Minibinder variants against a DUF3793 family protein

This site on a DUF3793 family protein from Bacillota mixes nonpolar side chains with charged ones, spread over helices and loops. A binder has to cover the greasy surface while leaving the neighboring charges either solvated or paired. The binder here was a 63-residue minibinder with two helices.

Target sequence: MKKDKFKQNKLSDQIVKYCSPTLAGLKSGNVFSVPCEDLQDMQYEIRSLNQRLAAKGIKIIPLRYSCKRCLLYVFRPTALKCDLADEQAYKILKDLGYKSCHPGECIGSLLKRLNSSRQFPHEIGLFLGYPPEDVCGYIKNKGKRSKCTGHWQVYGDENVALARFESFKRCTQIFCKMAALGLPIEELAVAG

Starting binder: TTEEHKAERRQIHQDFLDALQAVDDEYEALGGGMSKKEYQRKRIQFKADFVDSLEALWKKKAQ

All structures and binding changes were computed, not measured, with each outcome reflecting how a structure prediction model rated that variant's interface.

In the starting model, binder helix 1 lay against the target's C-terminal stretch. Helix 2 ran along the target helix bearing R164, R170 and M178, and also reached target A24 and L26. Each candidate was made from the running best and compared with it, and all mutations were in the binder.

1. F50Y with V51I was predicted to be strongly deleterious. Binder F50 had rested on target A24 and V190, and binder V51 on target R170 and C171. The mutant could not be placed reliably. Burying a hydroxyl or crowding in a larger side chain might have been responsible, but the two effects could not be separated.

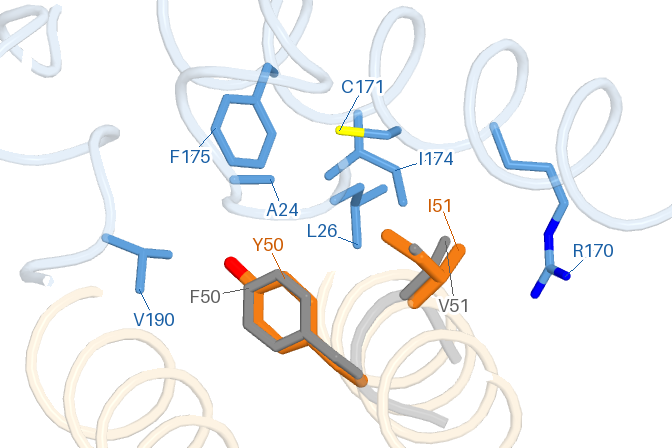
F50Y and V51I near target A24, R170, C171 and V190, with old side chains in gray, new ones in orange and target residues in blue. Here and below, any dashes link polar atoms that lie close in one sampled model; only those that persist from model to model count as bonds in the text.

2. L17D was predicted to weaken binding greatly. The leucine had covered target V190 and A191, and the mutant had no dependable binding mode. A carboxylate is costly to desolvate, and these nonpolar side chains probably offered nothing in return.

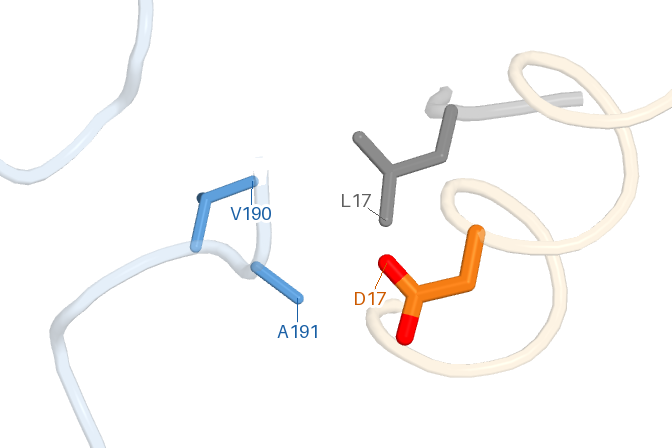
L17D beside target V190 and A191.

3. I44R was predicted to strengthen binding and became the running best. Isoleucine had touched only target R164, whereas arginine also reached target V160. Elsewhere, binder E55 stopped packing against target R170. Arginine's long aliphatic stem may have supplied enough extra packing to offset the like charge nearby.

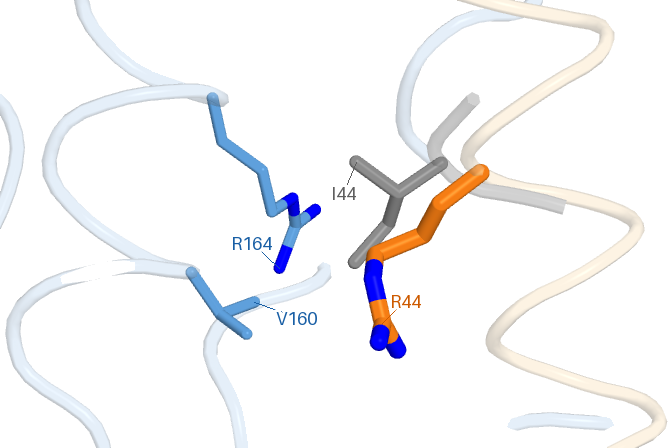
I44R beside target V160 and R164.

4. K47G was heavily disfavored by the calculation. Lysine had lain against target L26 and hydrogen-bonded to its backbone, and with glycine the binder's placement became uncertain. Glycine leaves no side chain to pack and tends to loosen a helix, either of which could have contributed.

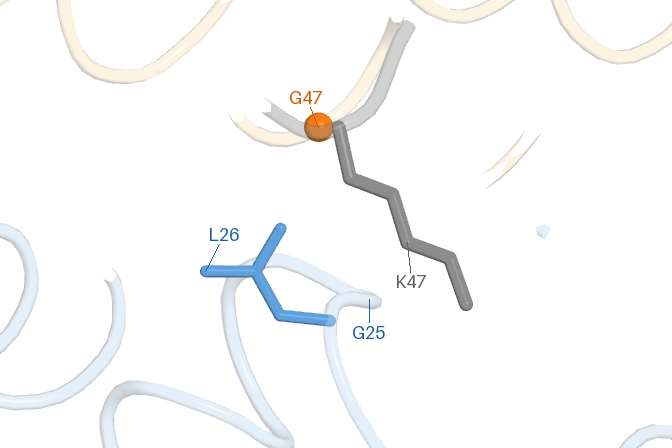
K47G beside target G25 and L26.

5. E8D was predicted to be neutral and was not kept. Neither acid made a lasting contact with the target from this helix 1 position. Binder F16 lost its contact with target V190, at no evident cost.

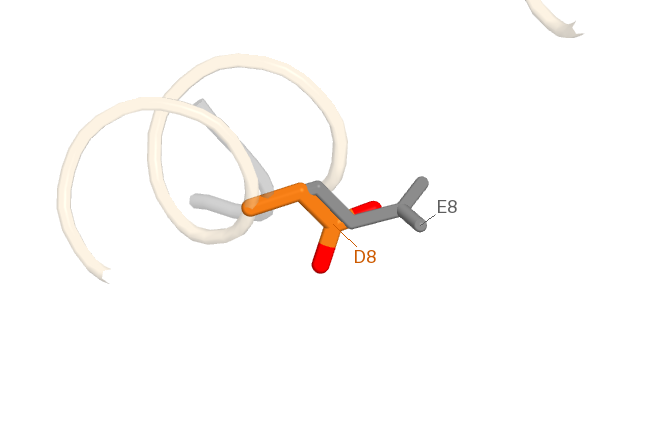
E8D, with no target residue close enough to draw.

6. F50R was predicted to destabilize the complex severely. The ring's contacts with target A24 and V190 gave way to a model with no trustworthy docking. Here position 50 changed alone, suggesting that this nonpolar patch accommodated a charged group poorly in place of the ring.

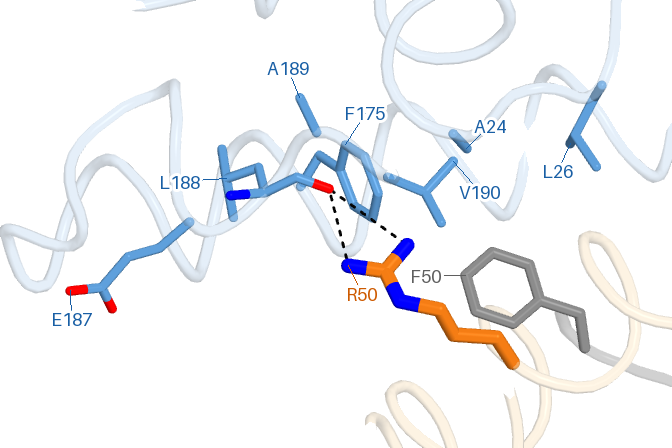
F50R among target A24, L26, F175 and V190.

7. K61V was favored by the calculation and carried forward. Lysine, near the end of helix 2, had no steady partner, while valine just grazed target L181. Binder T2 also gained contact with that leucine, although binder R9 lost its hydrogen bond to the target E187 backbone. A more nonpolar rim may have helped, but valine's light contact is a thin explanation.

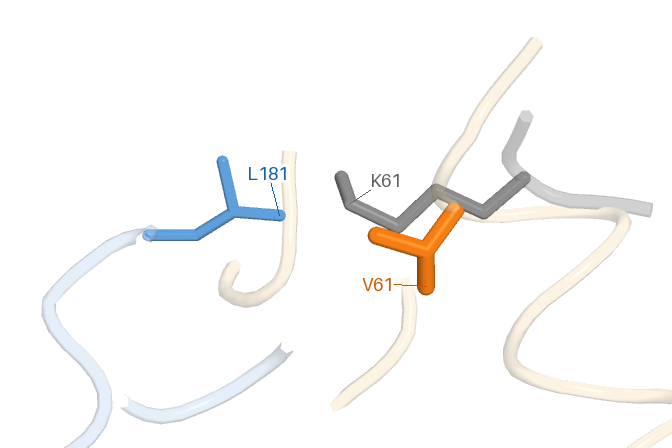
K61V beside target L181.

8. T1M was predicted to be beneficial and joined the running best. The N-terminal threonine had made no persistent contact, whereas methionine brushed target L181 and L183. Binder R9 regained packing and a backbone hydrogen bond with target E187, while binder R10 lost its salt bridge to that glutamate and binder T2 left target L181. The gain could have come from the added nonpolar cover or from these rearrangements.

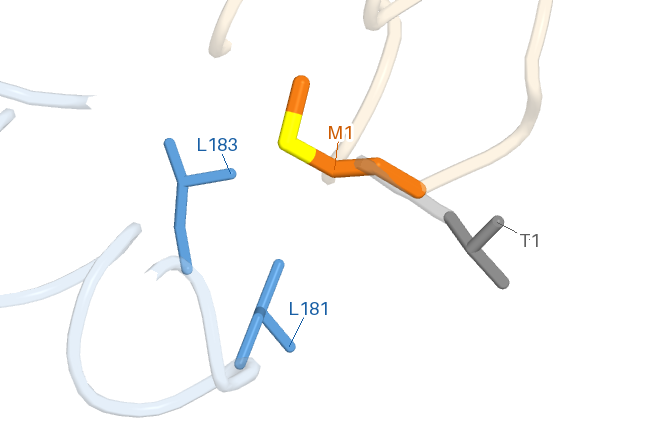
T1M beside target L181 and L183.

9. K47D with L57P was predicted to weaken binding drastically. Binder K47 had engaged target L26, and binder L57 had lightly touched target M178. No reliable complex emerged for the mutant. Aspartate is a poor partner for leucine, and proline could have disrupted helix 2, so either or both may have been at fault.

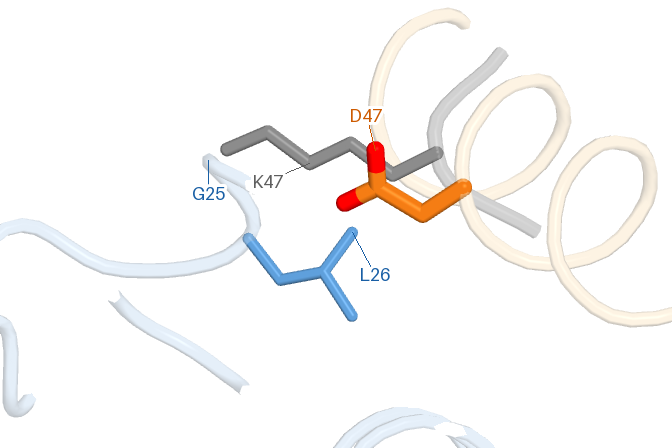
K47D beside target G25 and L26.

10. L30S left predicted binding about the same, so the running best stood. Neither side chain had a consistent target contact from this helix 1 position, which probably explains why the change in polarity mattered so little.

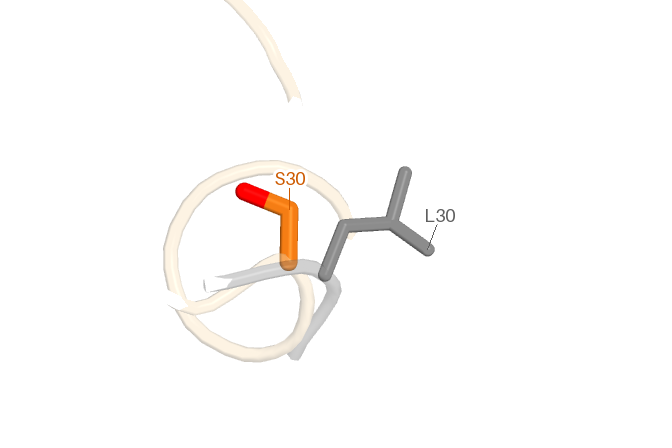
L30S, with no target residue near enough to show.

11. E55T was predicted to be deleterious. Glutamate had formed a salt bridge with target R170 and leaned on target I174, while threonine managed only a hydrogen bond to the arginine. The short, neutral side chain apparently could not replace that combination of charge and reach.

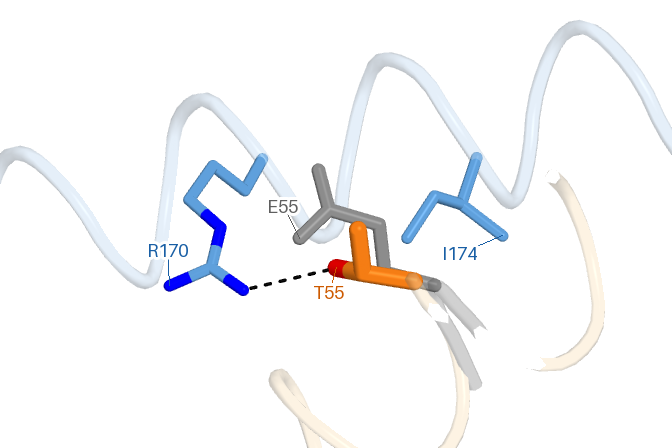
E55T beside target R170 and I174.

12. R9H with F46K was predicted to stabilize the complex, and both mutations were kept. Binder R9 had contacted target L183 and E187, making a salt bridge and a backbone hydrogen bond with the latter. Histidine instead settled against target M178. Neither residue at binder position 46 held a target contact. The new packing is a plausible cause, but neither mutation was tested alone.

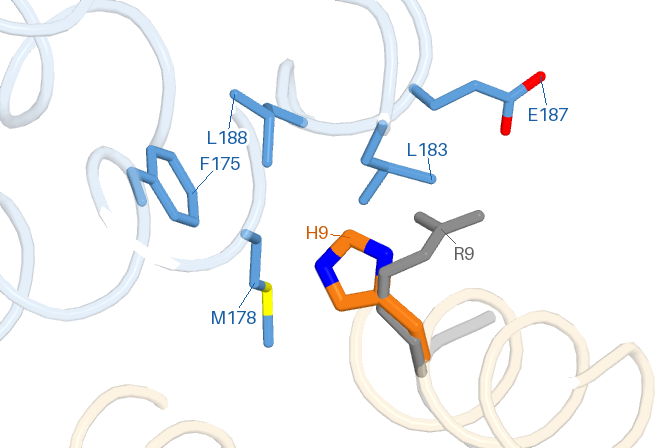
R9H among target M178, L183 and E187.

13. A48S was neither favored nor disfavored by the calculation, and alanine stayed. Although this position lay between interface residues on helix 2, neither alanine nor serine engaged the target steadily.

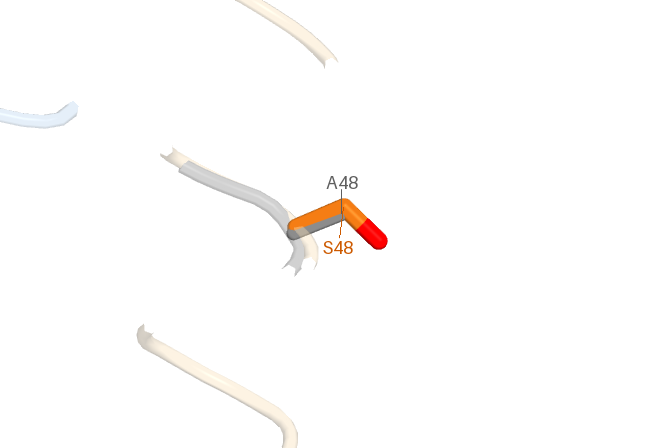
A48S, with no target residue within drawing range.

14. K47M was predicted to be neutral and was not adopted. Methionine still packed against target L26 but lacked the backbone hydrogen bond, and binder V51 lost contact with the same leucine. Set beside the glycine result, this suggested that a side chain able to pack mattered more than the hydrogen bond.

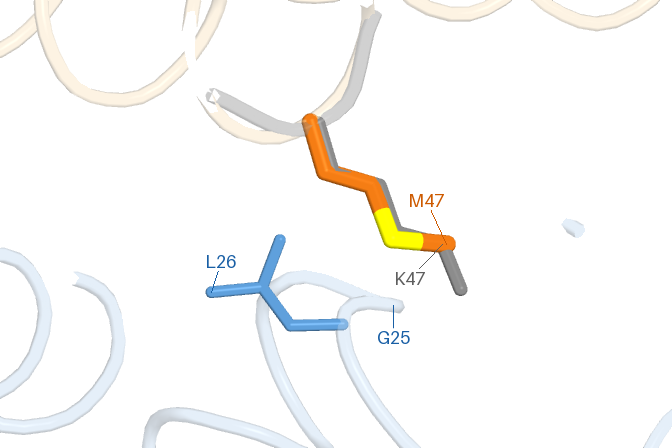
K47M beside target G25 and L26.

15. H9T with R44I was predicted to weaken binding. Threonine gave up histidine's contact with target M178 and only skimmed target E187. Isoleucine kept target R164 but lost V160, while binder V51 gained target C171. Reversing the mutation from candidate 3 probably contributed, leaving the share of H9T unknown.

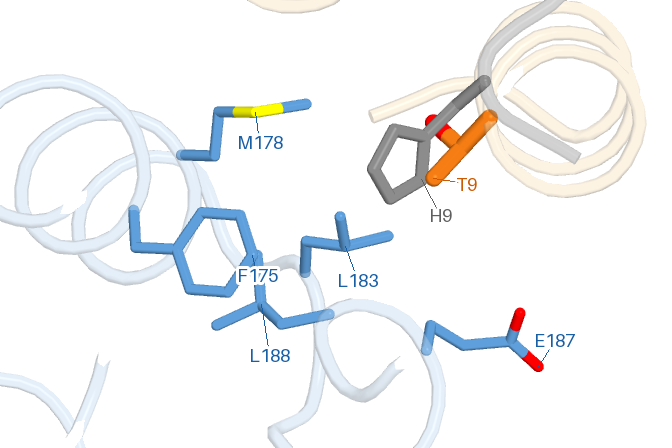
H9T among target M178, L183 and E187.

16. H13Q made no appreciable difference to predicted binding and was set aside. Glutamine retained histidine's packing against target V190 and added hydrogen bonds to the backbone of target E187 and L188. Those bonds may merely have repaid the cost of displacing water.

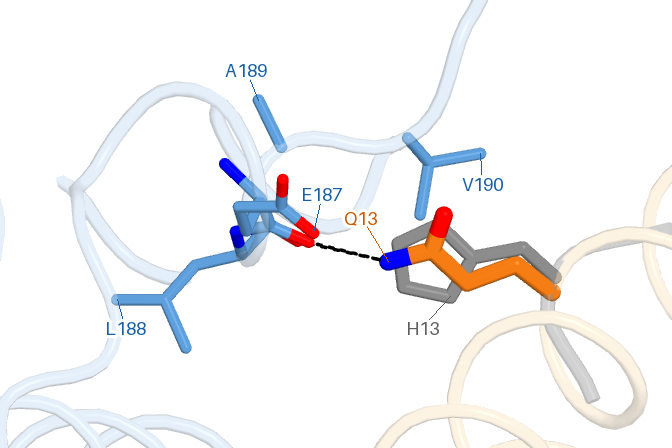
H13Q beside target E187, L188 and V190.

17. K47V was predicted to be neutral, so lysine remained. Valine kept the contact with target L26 without the hydrogen bond, again pointing to packing as this position's main job. Elsewhere, binder H9 shifted from target M178 to L183, and binder R44 from target V160 to A163. A salt bridge between binder K37 and target D157 appeared as the one between binder K36 and target D86 disappeared.

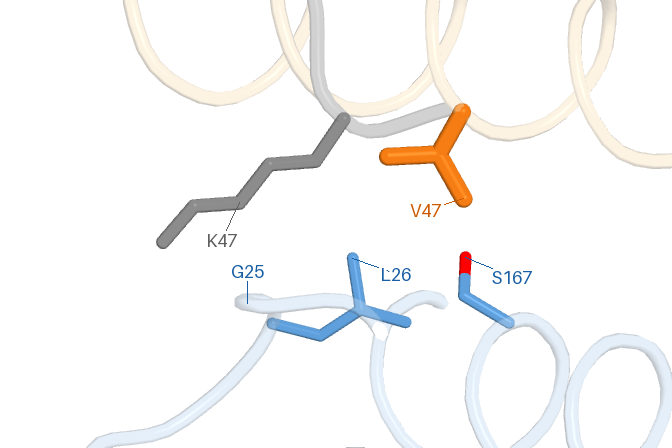
K47V beside target G25, L26 and S167.

18. V51W was strongly disfavored by the calculation. Valine had touched target L26 and R170, whereas tryptophan spread across target A24, R170, C171, I174 and F175. Binder L17 lost target V190, and binder K36 lost its salt bridge to target D86. Binder H9 moved from target M178 to L183, while binder M1 and H13 gained contacts with target L181 and E187, respectively. The bulky indole may have shifted the binder into a poorer overall fit despite its wider reach.

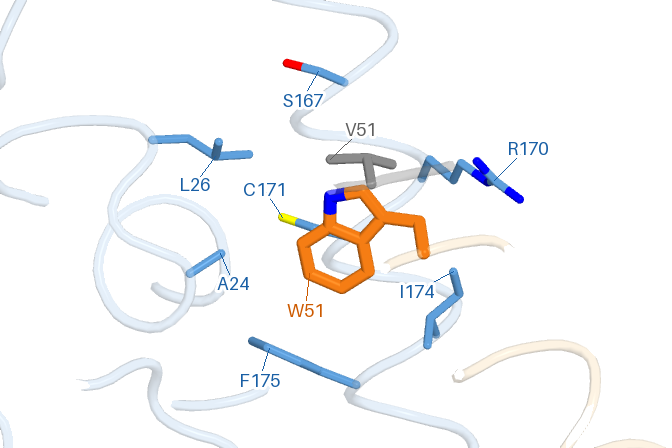
V51W among target A24, R170, C171, I174 and F175.

The overall best was candidate 12, which carried T1M, R9H, I44R, F46K and K61V. It was predicted to bind far better than the start, and its interface was modelled with confidence.

Final binder: MTEEHKAEHRQIHQDFLDALQAVDDEYEALGGGMSKKEYQRKRRQKKADFVDSLEALWKKVAQ

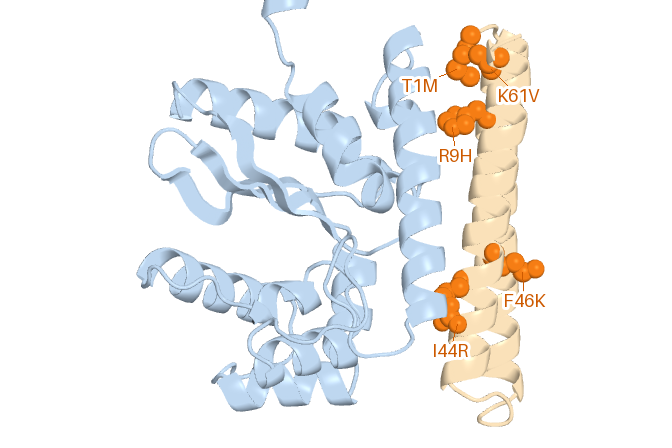
The final complex, with the target in pale blue, the binder in pale orange and side chains that differ from the start as orange spheres.

For this target, the predictions favored a nonpolar core fed by both helices. Binder L17 and F50, alongside H13 and F16, covered target V190, and glutamine served about as well at position 13. Binder L54, L57 and W58 covered the stretch from target I174 to L181, though none was varied alone. Binder position 51 did much better with compact valine than with tryptophan, and position 47 accepted lysine, methionine or valine against target L26.

Around that core, the predictions favored glutamate at binder position 55, which joined binder D52 in pairing with target R170, and arginine at 44 reaching target V160 and R164. They also preferred nonpolar residues at binder positions 1 and 61, and binder H9 and K46 as a pair. They argued against aspartate at 17, arginine at 50, glycine at 47, great bulk at 51 and loss of the acid at 55, as well as the combinations F50Y with V51I and K47D with L57P.